The target is a UPF0033 domain-containing protein from Methanosarcinales, and the binder is an antibody Fv made of a heavy and a light variable domain.

Target sequence: MIEVFGDTLKYHKRPLYFIMECLDARGLTCPIPLFYVKQRIEGMESGSLLEVFADDEKAKKTIPRWCGMHSHEVLEIVELGECFKILIRKS

Starting design: VH: QVQLQESGAEVMKPGASVKISCKATGYTITDDVLEWMKQRPGGGLEYIGEIDPKKGKIYYNEKFKGKATFTADTSSNTAYMQLSSLTSEDSAVYYCARVHRSNRYWGQGTTLTVSS VL: DIELTQSPATLSVTPGDSVSLSCRASQSVSHYLHWYQQKSHEPPRLLIKYVNTRESGIPSRFSGSGSGTDFTLSINSVETEDFGMYFCGQLQERPVTFGGGTKLEIK

Modelled complex:
Amino acid sequence: MIEVFGDTLKYHKRPLYFIMECLDARGLTCPIPLFYVKQRIEGMESGSLLEVFADDEKAKKTIPRWCGMHSHEVLEIVELGECFKILIRKS
Amino acid sequence: QVQLQESGAEVMKPGASVKISCKATGYTITDDVLEWMKQRPGGGLEYIGEIDPKKGKIYYNEKFKGKATFTADTSSNTAYMQLSSLTSEDSAVYYCARVHRSNRYWGQGTTLTVSS
Amino acid sequence: DIELTQSPATLSVTPGDSVSLSCRASQSVSHYLHWYQQKSHEPPRLLIKYVNTRESGIPSRFSGSGSGTDFTLSINSVETEDFGMYFCGQLQERPVTFGGGTKLEIK
């Protein structure tokens, strides 16, 4: 799930149902973060948002590239110090 | 077809308690989180809180702690909200809503009138 | 709590006019903002999710824009069925909060 985010993230303040829209890929290296992004997005409704947390710098390029190829929108990429977040809207 | 049927309108005296029911059909209440909302005359919406019947987790908006209590009865597929120590400020329409993915499926609302 | 401030409180328009409704958040809600329509004696109805994604069955004359703290619902060529109340709501953090609403009424 997302229990490995530590106490610097505010995701536990979100509505109880919100956890299903987060993907923790920290500690994973290419191509694994992208594989999980693909898997999670397949199960989502169109227009829904996915937050991806990762720390492999290659994922910062490969995930947005894959999203663009499949018409998913990358809304933002946010540096969080030891990791980053990519916010994706499923097309 | 998913449907949430709330209990009927209530007229109550100050100091009393009331229990509003929200019966689900078309899905099992343990499959999704249920939210409770308050809407006073004039249109403002307030989130009271939510219950995850599967995980047994409940969140109350701080404003409603001690006022609202949520329960769920899986055998009758019904969620409940009890409001205690009623005052005129509790007069409102109360909604339950199923949250499924990004969608809310609203009950028809329960009108509560608290008058002396 | 994240406060949402809607303006104007009331819009009086003639069918065929185009309007914009504003929603401002006291702190960033990123893209976790929805728009709802409410007719008299009905529960709210989801129009736009996540800023700009129309819910199924919502006419294309409704559109949303913005991010962070400033959001807009636009209605191009208002129809008579569009009159009613409009609320924004944020899901960035608990408690979930709503704006005070904008009433769209016939001039």

Every structure and every binding outcome described here is computed, so none of it should be taken as an experimental result.

Problem: Light His31 sits in CDR-L1, the first binding loop of the light chain (residues are numbered sequentially along each chain). It rests against target Leu75 and Leu87. What happens with the mutation histidine 31 to asparagine?

Solution: The variant ranks worse than the starting design, which remains the running best. Asn31 still touches Leu75 but no longer reaches Leu87. Asparagine is smaller and more polar than histidine and has no ring, so it probably offers these two leucines a poorer surface.

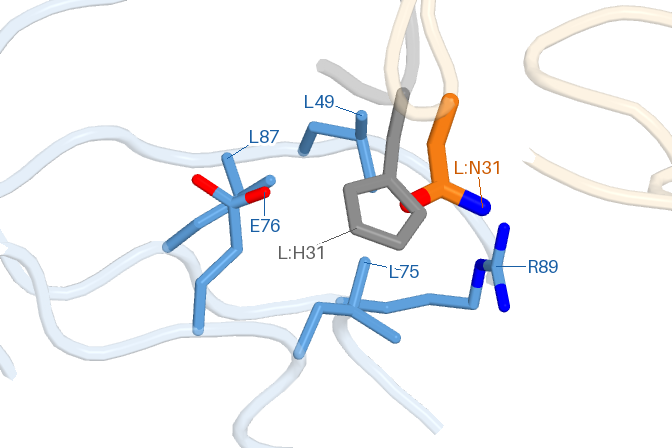
Light histidine 31 to asparagine near target Leu75 and Leu87, with the old side chain in gray, the new one in orange and the target's residues in blue. Each close-up shows one of several predicted models, with close polar atoms joined by dashes; a bond that most other predictions lack is treated as absent in the text.

Problem: Next door in CDR-L1, light Ser30 makes only faint contact with target Glu76 and Leu87. Can a large aromatic ring do more here, through the mutation serine 30 to tyrosine?

Solution: This variant ranks far worse and is dropped. The model does not place Tyr30 reliably, so there are no new contacts to interpret. Tyrosine is much bulkier than serine, and a likely explanation is that the space beside Glu76 and Leu87 does not accommodate it.

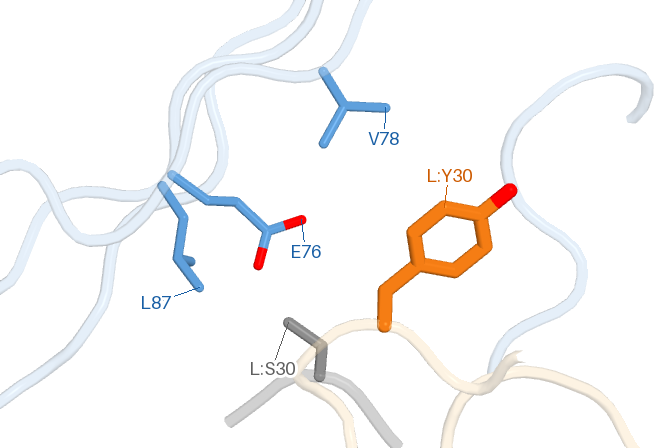
Light serine 30 to tyrosine, drawn with target Glu76, Val78 and Leu87.

Problem: Light Asn52, in CDR-L2, hydrogen-bonds to target Arg89. The mutation asparagine 52 to glutamate puts a negative charge opposite that arginine, but target Glu73 is also close by. Which neighbor matters more?

Solution: The variant ranks better and becomes the running best. Glu52 now forms a salt bridge with Arg89 and packs against it, while its charge sits uncomfortably near Glu73. Attraction to Arg89 may outweigh that repulsion. The gain comes despite losses on the heavy chain, where Lys57 no longer packs on target Leu16 and Arg104 no longer hydrogen-bonds to target Tyr17.

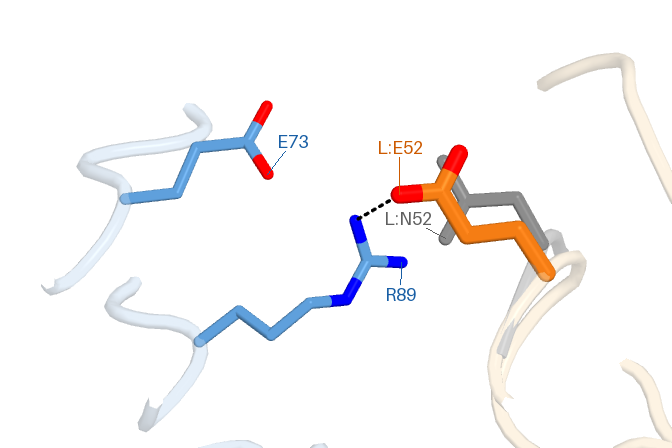
Light asparagine 52 to glutamate, between target Arg89 and Glu73.

Problem: Light Tyr32 in CDR-L1 does two jobs: its ring packs on target Phe18 and Leu49, and it hydrogen-bonds to target Glu51. Is greasy contact enough by itself, as in the mutation tyrosine 32 to methionine?

Solution: It ranks worse, and Tyr32 stays. Met32 finds plenty to touch, namely target Arg14, Met20, Leu49 and Leu87, but it cannot replace the hydrogen bond to Glu51, which may be what costs it. Other contacts go too, including the salt bridge between light Lys49 and target Glu45.

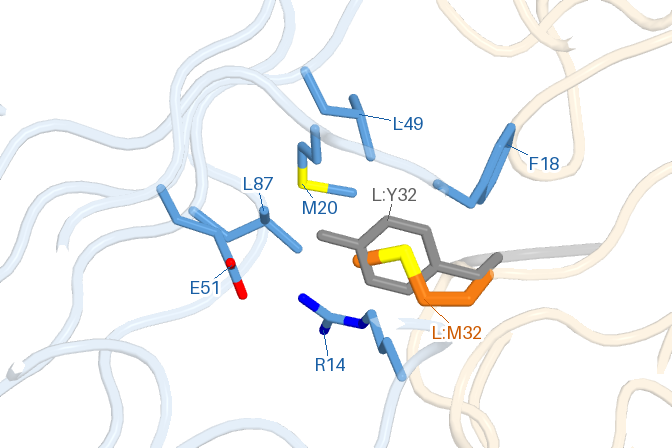
Light tyrosine 32 to methionine, shown with target Phe18, Met20, Leu49 and Glu51.

Problem: Back to light Ser30, with its faint contact to target Glu76 and Leu87. Does a modest polar side chain suit the spot, through the mutation serine 30 to asparagine?

Solution: The variant ranks worse than the running best, which is kept. On paper the contacts improve: Asn30 hydrogen-bonds to Glu76, and heavy Arg104 regains its hydrogen bond to target Tyr17. The contacts therefore do not explain the result, a reminder that an added hydrogen bond is not always an added benefit.

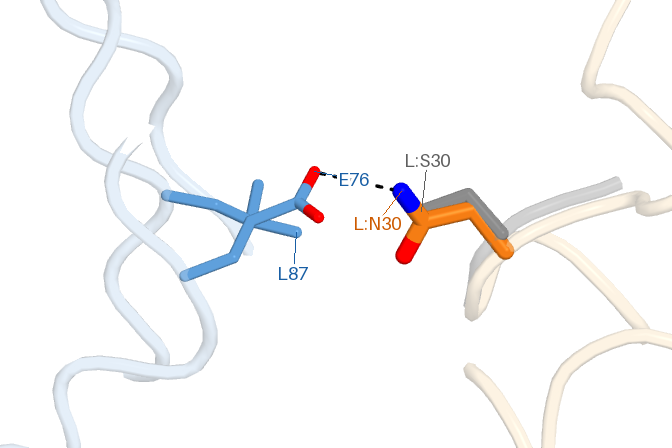
Light serine 30 to asparagine beside target Glu76 and Leu87.

Problem: Light Arg94 in CDR-L3 is busy. Its side chain hydrogen-bonds to the backbone of target His12, Lys13 and Arg14, its own backbone pairs with that of Lys13, and it packs on Lys13, Arg14 and Pro15. How much depends on the charged end, if the mutation is arginine 94 to methionine?

Solution: Surprisingly little, by this prediction: the variant ranks about the same, and arginine is retained. Met94 loses the side-chain hydrogen bonds but keeps the backbone pairing and all the packing. Removing a positive charge from beside Lys13 and Arg14 may offset part of the loss.

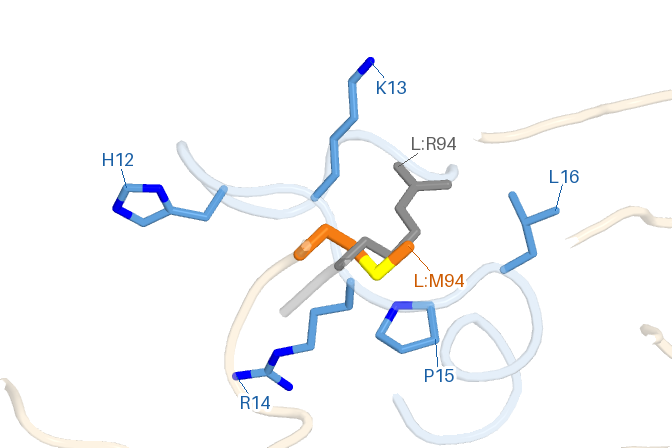
Light arginine 94 to methionine along target His12, Lys13, Arg14 and Pro15.

Problem: Two light-chain mutations now come together: serine 30 to threonine in CDR-L1 and threonine 53 to leucine in CDR-L2. Ser30 touches target Glu76 and Leu87 only lightly, while Thr53 packs on target Gly47. What does the added bulk do?

Solution: The pair ranks far worse, and neither mutation is carried forward. Neither new side chain settles into a reliable position in the model, so the contacts offer no explanation. Nor can the damage be assigned to one mutation, since they are tested only as a pair.

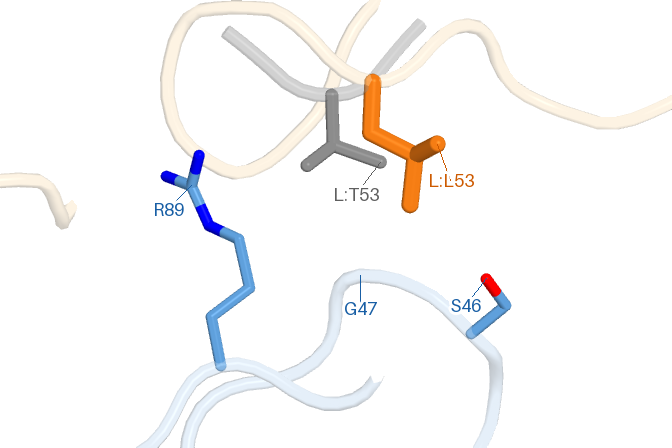
Light threonine 53 to leucine near target Ser46, Gly47 and Arg89.

Problem: Light Val51, in CDR-L2, only grazes target Arg89. Is its side chain needed at all, or can the mutation valine 51 to glycine remove it?

Solution: The variant ranks about the same, so the running best is unchanged. Gly51 has no lasting contact with the target, and light Leu91 stops packing on target Tyr17. Since valine contributed so little contact to begin with, it is unsurprising that trimming it changes little.

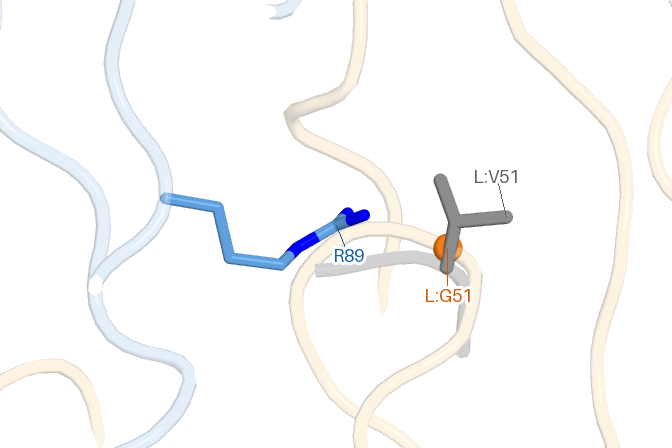
Light valine 51 to glycine, drawn with target Arg89.

Problem: Light Glu52 now holds its salt bridge to target Arg89 with target Glu73 nearby. Is the charge essential, or will a small neutral group serve, as in the mutation glutamate 52 to serine?

Solution: The two rank about the same, and glutamate stays. Ser52 swaps the salt bridge for a hydrogen bond to Arg89, and heavy Arg104 again hydrogen-bonds to target Tyr17. Serine gives up the attraction to Arg89 but also the repulsion from Glu73, so the two effects may roughly cancel. The salt bridge is evidently not the only workable answer here.

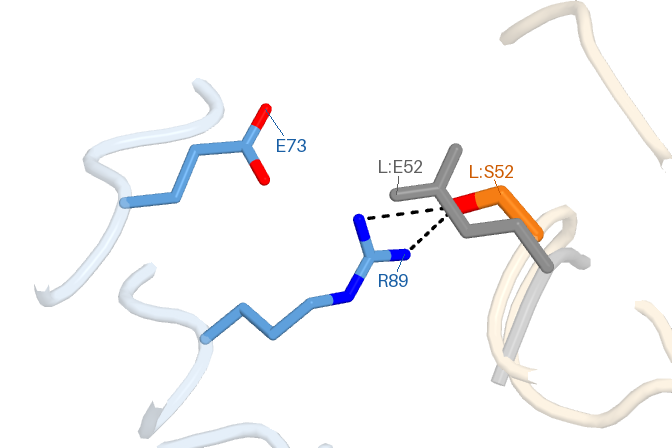
Light glutamate 52 to serine, with target Glu73 and Arg89.

Problem: Light Tyr50 in CDR-L2 hydrogen-bonds to target Glu21, packs on target Ser48 and Leu49, and uses its backbone to hydrogen-bond to target Arg89. How much of this survives the mutation tyrosine 50 to serine?

Solution: Not enough: the variant ranks worse and is set aside. Ser50 keeps the backbone hydrogen bond and some packing on Leu49, but loses Glu21 and Ser48. The whole binder also shifts in the model, and heavy Val99 and light Leu91 both come away from target Tyr17. The missing ring probably leaves a gap that serine is too small to fill.

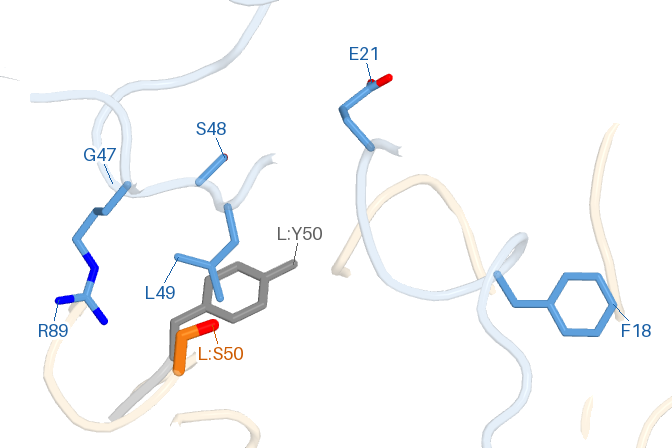
Light tyrosine 50 to serine near target Glu21, Ser48, Leu49 and Arg89.

Problem: Light Gln92 in CDR-L3 hydrogen-bonds to target Arg14. What if that polar side chain gives way to an aromatic one, through the mutation glutamine 92 to tyrosine?

Solution: This variant ranks better and is the new running best. The contacts do not make the reason obvious. Tyr92 only skims target Tyr11, Lys13 and Arg14, and light Tyr32 loses its packing on target Phe18. Heavy Arg104 does gain a hydrogen bond to target Tyr17, but whether that accounts for the improvement is unclear.

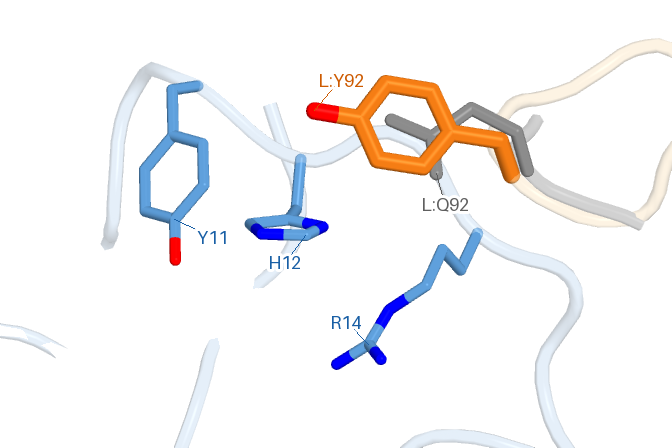
Light glutamine 92 to tyrosine, with target Tyr11, His12 and Arg14.

Problem: Turning to the heavy chain, two mutations are made at once: glutamate 50 to tryptophan in CDR-H2 and valine 99 to isoleucine in CDR-H3. Glu50 packs on target Pro15 and Leu16 and hydrogen-bonds to the backbone of Leu16, while Val99 packs on target Tyr17. Does more hydrophobic bulk strengthen this patch?

Solution: The pair ranks far worse and is rejected. Neither Trp50 nor Ile99 keeps a steady contact with the target. Tryptophan is far larger than glutamate and cannot replace its charge, which may be the bigger problem, but the two mutations are not separated.

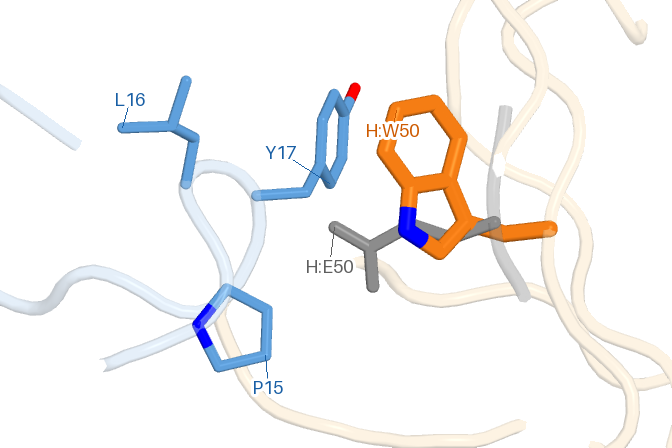
Heavy glutamate 50 to tryptophan, facing target Pro15, Leu16 and Tyr17.

Problem: Another pair, this time on the light chain: histidine 31 to tyrosine in CDR-L1 and leucine 91 to asparagine in CDR-L3. His31 packs on target Leu75 and Leu87, and Leu91 packs on target Phe18. What does a larger ring in one place and a polar group in the other bring?

Solution: Together they rank better, and both are carried forward. Tyr31 keeps the packing on Leu75 and Leu87, and Asn91 hydrogen-bonds to target Tyr17. Heavy Lys57 also packs on target Leu16 again, although heavy Arg101 loses its salt bridge with target Glu45. Tyrosine's broad ring plausibly suits the leucines, but the credit belongs to the pair.

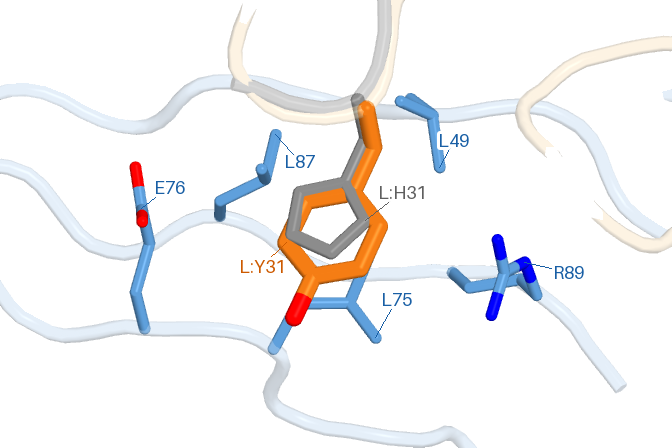
Light histidine 31 to tyrosine over target Leu75 and Leu87.

Problem: Heavy Ser102, in CDR-H3, brushes target Glu21 and Ser48. Can a greasy side chain take its place, through the mutation serine 102 to valine?

Solution: The variant ranks worse, and serine is kept. Val102 has only a glancing contact with Glu21, and neighboring heavy Arg101 no longer packs on target Glu45. Both nearby target residues are polar, so a hydrophobic side chain is probably a poor match.

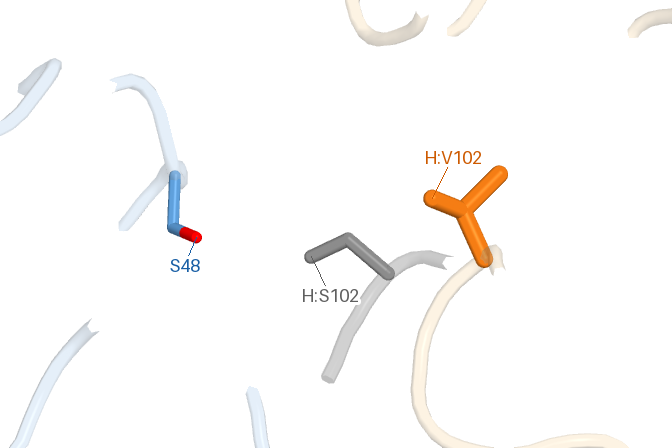
Heavy serine 102 to valine, drawn with target Ser48.

Problem: Heavy Asp52 in CDR-H2 hardly meets the target, with just a light touch on Leu16. Does it matter, then, if the mutation is aspartate 52 to threonine?

Solution: It matters a good deal: the variant ranks far worse and is not adopted. Thr52 has no steady contact, but the more telling change is at heavy Glu50, which loses both its packing on target Leu16 and its hydrogen bond to that residue's backbone. Asp52 may therefore matter mostly by supporting its neighbor. New hydrogen bonds elsewhere, such as heavy Glu35 to target Tyr17, do not make up for it.

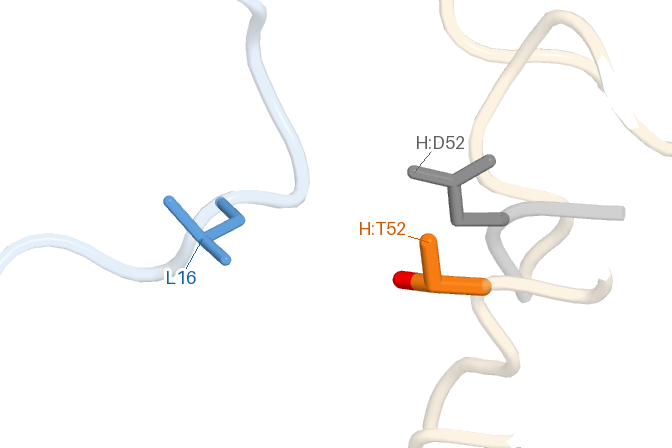
Heavy aspartate 52 to threonine, next to target Leu16.

The overall best is the variant with light Tyr31, Glu52, Asn91 and Tyr92, which is predicted to rank far better than the starting design.

Final design: VH: QVQLQESGAEVMKPGASVKISCKATGYTITDDVLEWMKQRPGGGLEYIGEIDPKKGKIYYNEKFKGKATFTADTSSNTAYMQLSSLTSEDSAVYYCARVHRSNRYWGQGTTLTVSS VL: DIELTQSPATLSVTPGDSVSLSCRASQSVSYYLHWYQQKSHEPPRLLIKYVETRESGIPSRFSGSGSGTDFTLSINSVETEDFGMYFCGQNYERPVTFGGGTKLEIK

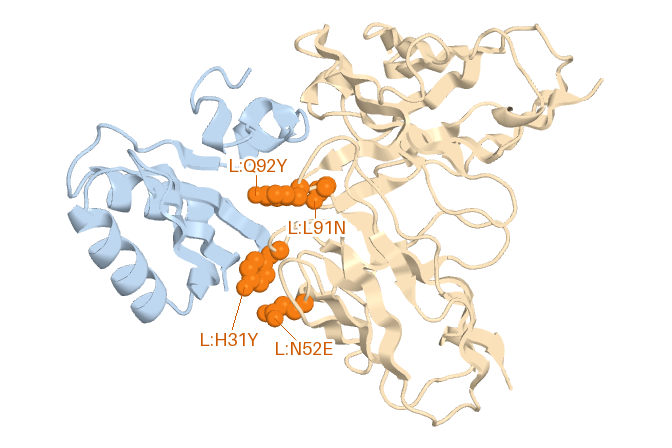
The whole final complex, with the target in pale blue, the binder in pale orange and the side chains that differ from the start as orange spheres.

What does this target want from a binder? On the light chain, the predictions favor aromatic rings over the target's strand leucines. Tyr32 and Tyr50 each outrank the smaller or ringless replacements tried, and both combine packing with polar contact. At position 31, asparagine is disfavored and tyrosine looks promising, though it was tested only alongside Asn91. Position 92 also favors tyrosine, for reasons the contacts leave open.

Facing target Arg89, position 52 favors glutamate over asparagine, with serine about as good. Position 30 favors plain serine: tyrosine and asparagine both rank lower, and threonine fares badly in a pair that leaves its own part uncertain. Light Arg94 and Val51 tolerate change, at least to methionine and glycine.

On the heavy chain, the predictions favor leaving the Glu50 region alone. Glu50 grips target Leu16, Asp52 seems to help it do so, and Val99 packs on target Tyr17, although the separate roles of Glu50 and Val99 are untested. Position 102 favors a small polar residue over valine. What to avoid, then, is forcing bulk into tight spots, trading polar groups for greasy ones beside polar target residues, and assuming that a residue with few contacts is free to change.